Scientist: The surface this binder covers on dUMP-forming dCTP deaminase is mostly strands and loops, with exposed hydrophobic side chains beside a histidine and two glutamates. The target sequence is: MILSGKQIKDSLGKDIVIEPFNEKQINPNSYNLKLHNELLVYDEEVLDMKKPNKTKKLIIPEEGIVLEPRKLYLGRTLEYTETDKYVPMLEGRSSIGRLGVFIHVTAGFGDVGFKGYWTLEIFCVEPIRIYSGVEICQIYYHDVGGDYEKYSSGKYQNNKGIQPSLLYKDFIN

The starting 63-residue minibinder is: GYDFDSRQDYQDALFAAAMRGDMEAIREVLEGVLRNPKMADPLFRSFMRRKAAEYLEILEAHQ

Folding the sequences together gives this model.
Amino acid sequence: MILSGKQIKDSLGKDIVIEPFNEKQINPNSYNLKLHNELLVYDEEVLDMKKPNKTKKLIIPEEGIVLEPRKLYLGRTLEYTETDKYVPMLEGRSSIGRLGVFIHVTAGFGDVGFKGYWTLEIFCVEPIRIYSGVEICQIYYHDVGGDYEKYSSGKYQNNKGIQPSLLYKDFIN
Amino acid sequence: GYDFDSRQDYQDALFAAAMRGDMEAIREVLEGVLRNPKMADPLFRSFMRRKAAEYLEILEAHQ
């Protein structure tokens, strides 16, 4: 069963943490998450799987920033979230998608026990001006059927910022 | 076809297909999920169906 917005609110401080929380961001069956003002872009002519690859930080100003099409931007949610009981799932919003913006979260079908900010992969098909604080995606919570293992010590646990790819670590002897 | 061991790999493959505008690859990734017994969780399958539909809708609107 997917939690209603009322059930999400009633679970705060018990089985769900959303910080900061704003009642106006509640939907009937989800909660809208906002975009933080920090973005990263990879700063390499050619990305290399065997390297950490340099990144460049961008700060979204009050007037917004125009995203280039066919360019990958990394962002994060403004909100920190936790759940000890539910499967968290992140999805885009139709209003954002209608502007030609893809939002991806690599662990968007999340694990019970995940704690942290969510890293967002942002890609647009047309030039678009984007603003800090936009409700860029939404989070749902679903009950777990049967036994499960909590996410407690994975490499992305307690994420505090935007986390670029860690694939290069798979090549280090 | 797409035959991965992890839910993250399917999600990443779907996004990669979307970024290159490859609607047939999006459908093939979803078919891979639906045929993989390791991905039998109805909640995950429903999630992948919704995400694929979202990406296809965006691509169709911006052809």

How do they meet?

Colleague: Mainly through the binder's first and third helices. Its F15 lies against target L72, F102, H104, E121 and F123, while its L43, F44 and F47 gather around target F109. All structures and effects on binding here are computed, not measured.

Scientist: If we make F15I and H62F in the binder, do we lose affinity?

Colleague: Yes, predicted affinity falls. I15 keeps only target H104 of the ring's partners, while F62, in the terminal loop, adds target L99 and E126. The loss at 15 probably outweighs that gain, though the replacements are not separated.

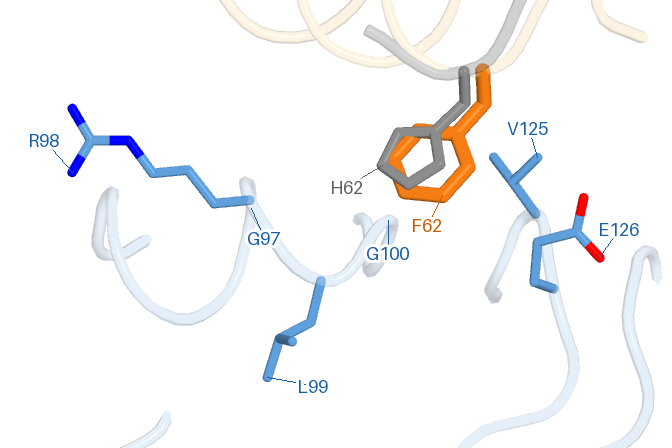
H62F near target L99, G100, V125 and E126, with the old side chain gray, the new one orange and target residues blue. Dashes in these pictures mark polar contacts in a single prediction; only those that persist from model to model count as bonds in the text.

Scientist: Do L43I and R50K make this a better or a worse binder?

Colleague: A worse one, by prediction. In the third helix, I43 loses target V87, while K50 preserves the salt bridge to target E91. Isoleucine's earlier branching may fit less well, or lysine may substitute imperfectly for arginine.

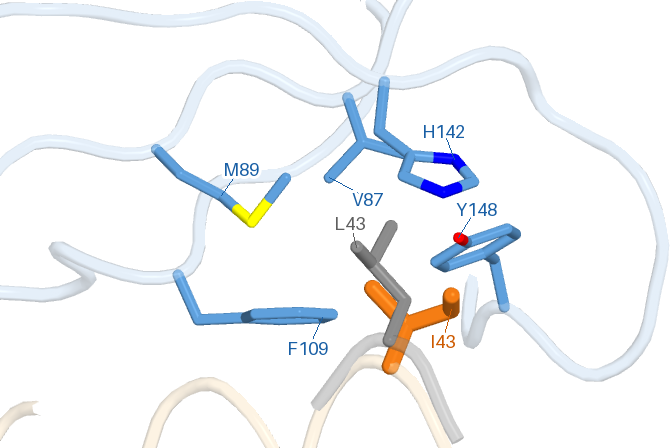
L43I beside target V87, M89, F109 and H142.

Scientist: Would the mutant with L43F and E54D be a stronger or a weaker candidate?

Colleague: Weaker, the prediction suggests. F43 keeps target H142 and reaches I2, but abandons V87, M89 and F109, perhaps because the ring cannot settle where leucine does. D54 loses a marginal contact with target G92.

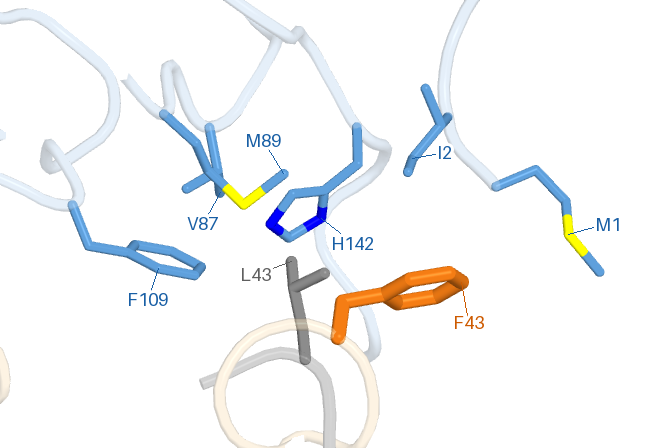
L43F with target I2, V87, M89, F109 and H142.

Scientist: Will F15Y with L43Y let the binder engage the target more strongly?

Colleague: No, less strongly in the prediction, which finds no reliable placement. Burying new hydroxyls in largely hydrophobic patches could be costly, but that is conjecture.

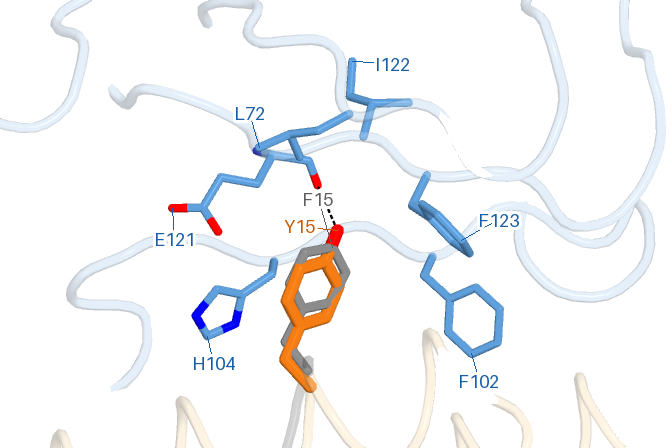
F15Y with target L72, F102, H104 and F123.

Scientist: If we make R7K and Y55F, does affinity drop?

Colleague: No, predicted affinity is about the same, and the starting design remains the current lead. K7 still rests against target F109. F55 keeps target F102 but loses the hydrogen bond to the target's I103 backbone, suggesting that the ring matters more than its hydroxyl.

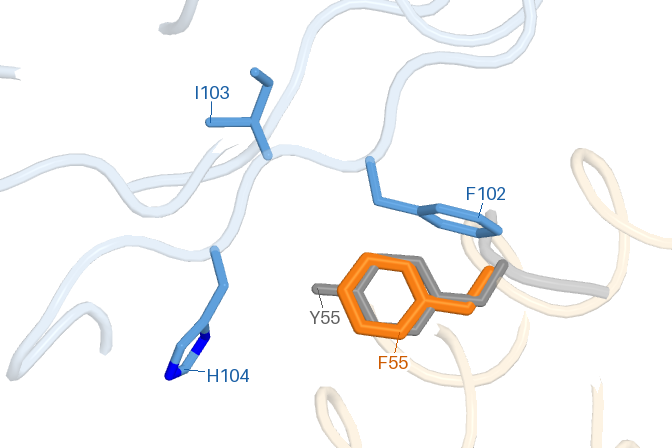
Y55F beside target F102, I103 and H104.

Scientist: Is the binder better or worse with R50P and E54R?

Colleague: Far worse, as modelled, with no trustworthy pose. Proline cannot keep the salt bridge to target E91 and may disrupt the third helix. The share due to R54 is unknown.

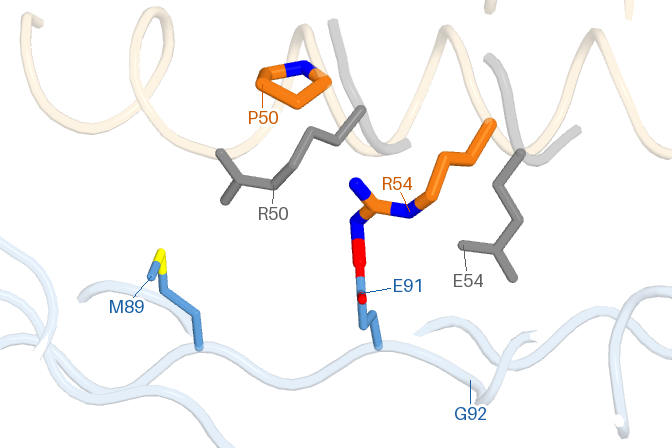
R50P and E54R with target M89, E91 and G92.

Scientist: Would Q8D with A16R give a stronger or a weaker candidate?

Colleague: Stronger, by prediction, and both enter the current lead. In the first helix, D8 settles against target A107, which glutamine only grazes, and binder M19 gains target L72. R16 has no consistent contact here, and neither replacement can be credited alone.

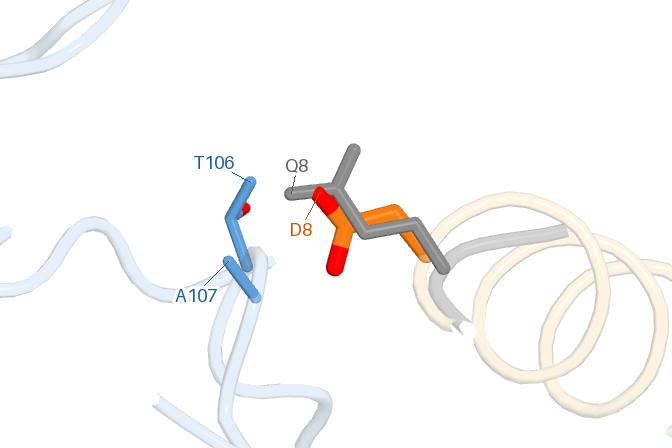
Q8D beside target T106 and A107.

Scientist: Will F15N alone let that lead engage more strongly?

Colleague: No, it is expected to bind far less strongly. Asparagine touches only target H104, giving up L72, F102, E121 and F123. A small polar side chain apparently cannot replace the ring's broad hydrophobic cover.

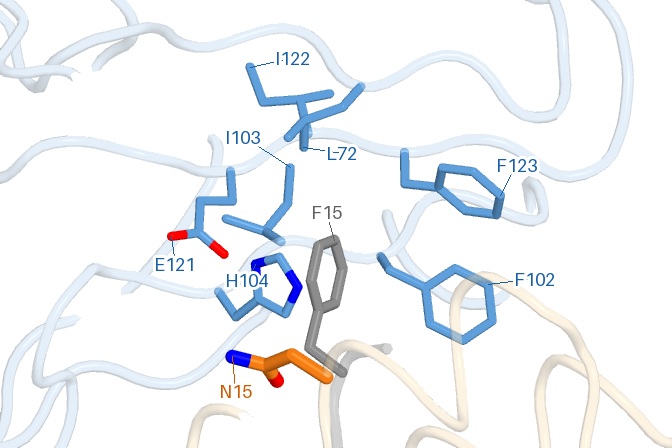
F15N among target L72, F102, H104, E121 and F123.

Scientist: If we make I58F, do we lose affinity?

Colleague: Yes, computed affinity falls sharply. I58, in the third helix, fits against target G97, G100 and F102. The mutant's placement is uncertain, but glycines allow a close approach that may leave no room for a ring.

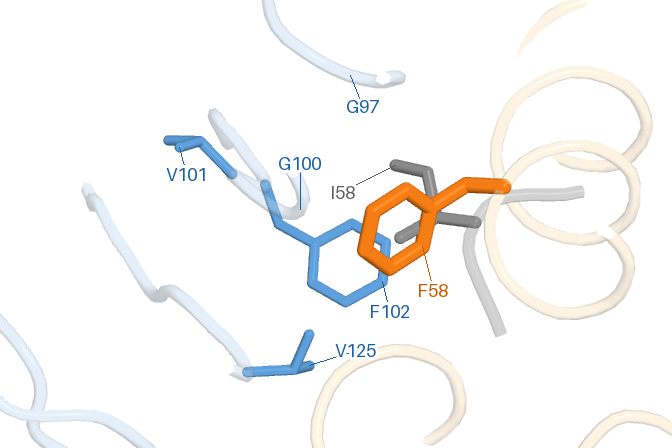
I58F with target G97, G100 and F102.

Scientist: Does E54Q turn this into a better or a worse binder?

Colleague: A better one, as predicted, so it joins the current lead. Glutamate only brushes target G92, whereas glutamine hydrogen-bonds to its backbone. The amide supplies a donor and probably also relieves repulsion from target E91.

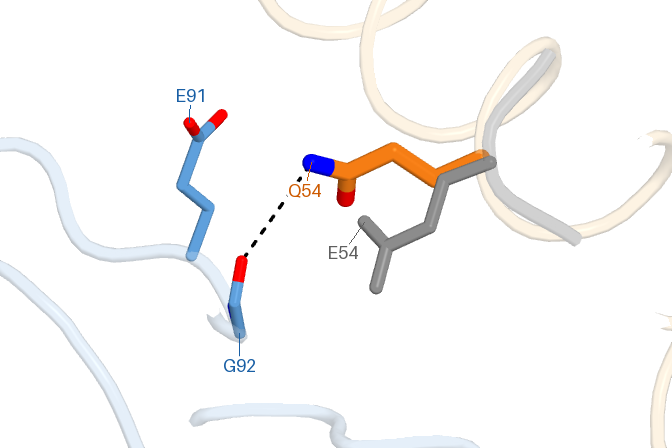
E54Q beside target E91 and G92.

Scientist: Would the mutant with R7M and M39E be stronger or weaker?

Colleague: Weaker, it seems from the prediction. M7 loses target F109, the binder shifts, and its Q11 loses backbone hydrogen bonds to target G108 and F109. Loop residue 39 makes no lasting contact either way, though it could act through the binder's fold.

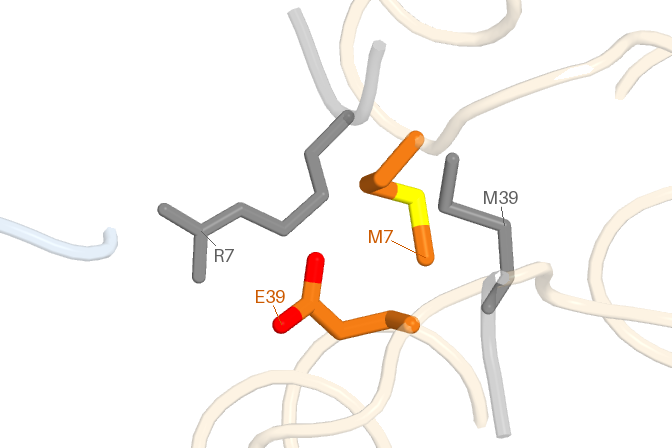
R7M and M39E, with the old binder laid onto the new pose.

Scientist: Will P42H with K51S strengthen engagement?

Colleague: No, predicted binding is far weaker, without a dependable pose. In the current lead, K51 lies against target H104 and hydrogen-bonds to it, a distance serine may not span. P42 has no regular target contact but may help start the third helix.

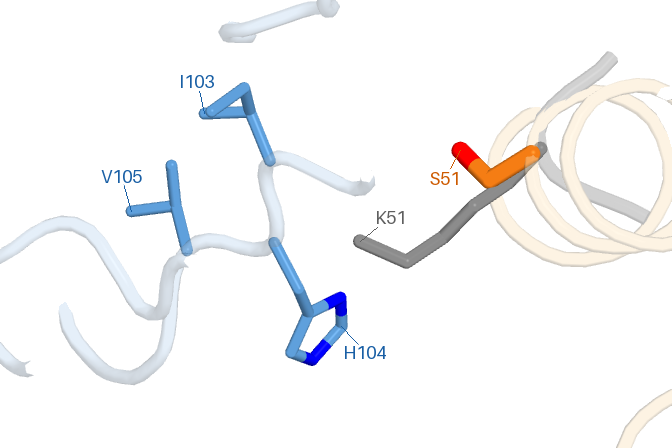
K51S with target I103, H104 and V105.

Scientist: If we make D8Q and F15L, is affinity lost?

Colleague: Yes, modelled affinity falls. L15 retains target H104 and E121 but loses L72, F102 and F123. The restored Q8 touches target T106 and A107. Losing the ring again looks costly, although the reversal at 8 may contribute.

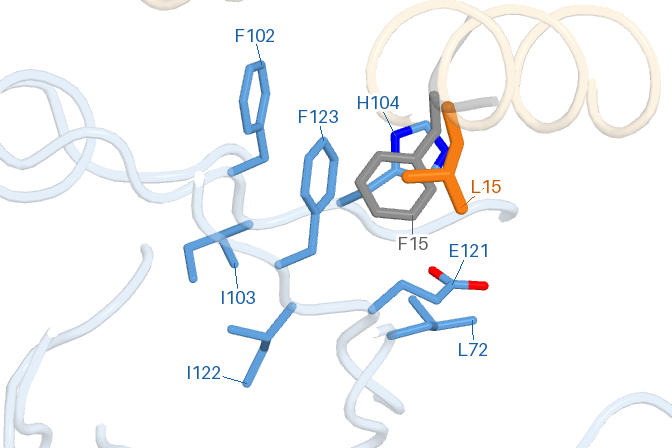
F15L among target L72, F102, H104, E121 and F123.

Scientist: Do Q11H and K51I make a better or a worse binder?

Colleague: A better one, by prediction, and the current lead takes both. H11 trades backbone hydrogen bonds with target G108 and F109 for one to H104, while lying against H104 and G108. I51 leaves target H104 for E91, to which binder Q54 now hydrogen-bonds. Histidine may be taking over lysine's role, so the replacements could depend on each other.

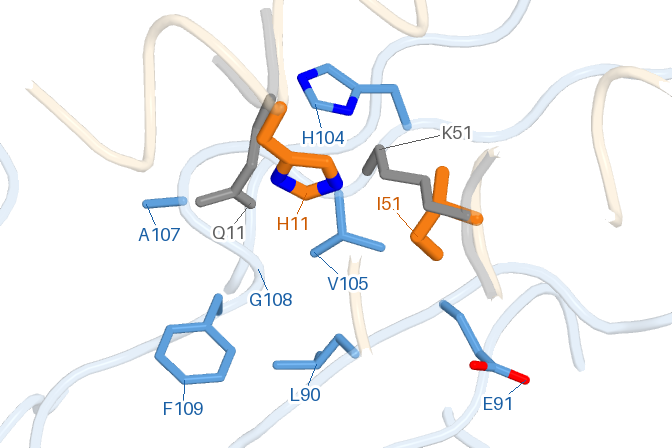
Q11H and K51I with target E91, H104, G108 and F109.

Scientist: Would the F44M mutant be a stronger or a weaker candidate?

Colleague: Much weaker, as computed. Methionine still touches target F109, but the binder moves. Its H11 loses target G108 and the hydrogen bond to H104, and its D8 loses target A107. New contacts, including a salt bridge from binder R7 to target D111, do not compensate. The rigid ring may hold the binder in position.

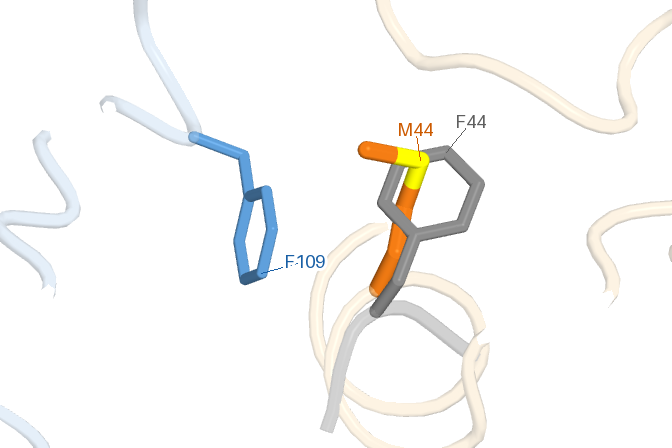
F44M beside target F109.

Scientist: Will F15N with M19V let the binder engage more strongly?

Colleague: No, far less strongly in the prediction, and its placement is unresolved. Binder F15 and M19 both cover target L72 and F123, so shortening them probably uncovers that patch. F15N is already damaging alone, leaving valine's effect unclear.

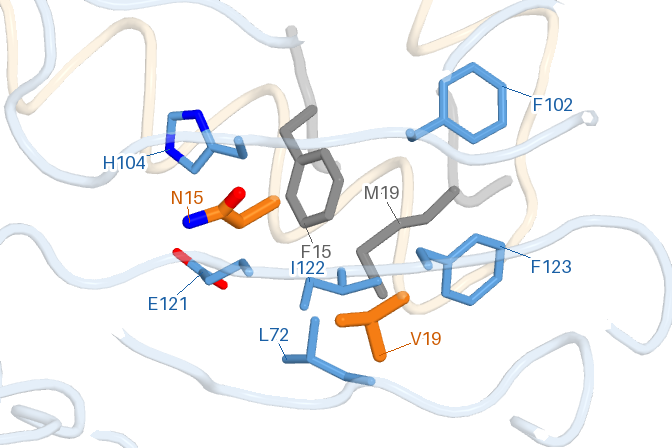
F15N and M19V laid onto the earlier design's pose, with target L72, F102, H104 and F123.

Scientist: Which design is best overall?

Colleague: The one carrying Q8D, Q11H, A16R, K51I and E54Q. It is predicted to bind far better than the start, with a confidently modelled interface in which its R16 forms a salt bridge to target E121. Its sequence is: GYDFDSRDDYHDALFRAAMRGDMEAIREVLEGVLRNPKMADPLFRSFMRRIAAQYLEILEAHQ

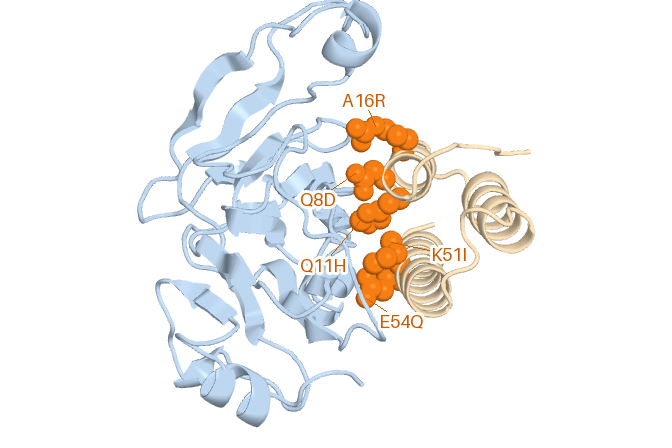
The whole final complex, with the target pale blue, the binder pale orange and side chains that differ from the start as orange spheres.

Scientist: What does this target want from a binder?

Colleague: The predictions favor hydrophobic side chains of particular shapes: phenylalanine at 15 over the target's L72, F102 and F123 patch, phenylalanine at 44 against target F109, and isoleucine at 58 against the target's glycines. Single replacements support those choices. Leucine at 43 also looks preferable, though its alternatives all come with another change. Binder F47 covers target M89 and F109 but is never varied, and either tyrosine or phenylalanine seems acceptable at 55.

Around that core, they favor R50 and neutral Q54 facing target E91, H11 at target H104 together with I51, and D8 together with R16. They argue against shrinking 15, enlarging 58 or putting methionine at 44, and, less certainly, against aromatic rings at 43 or proline within the third helix.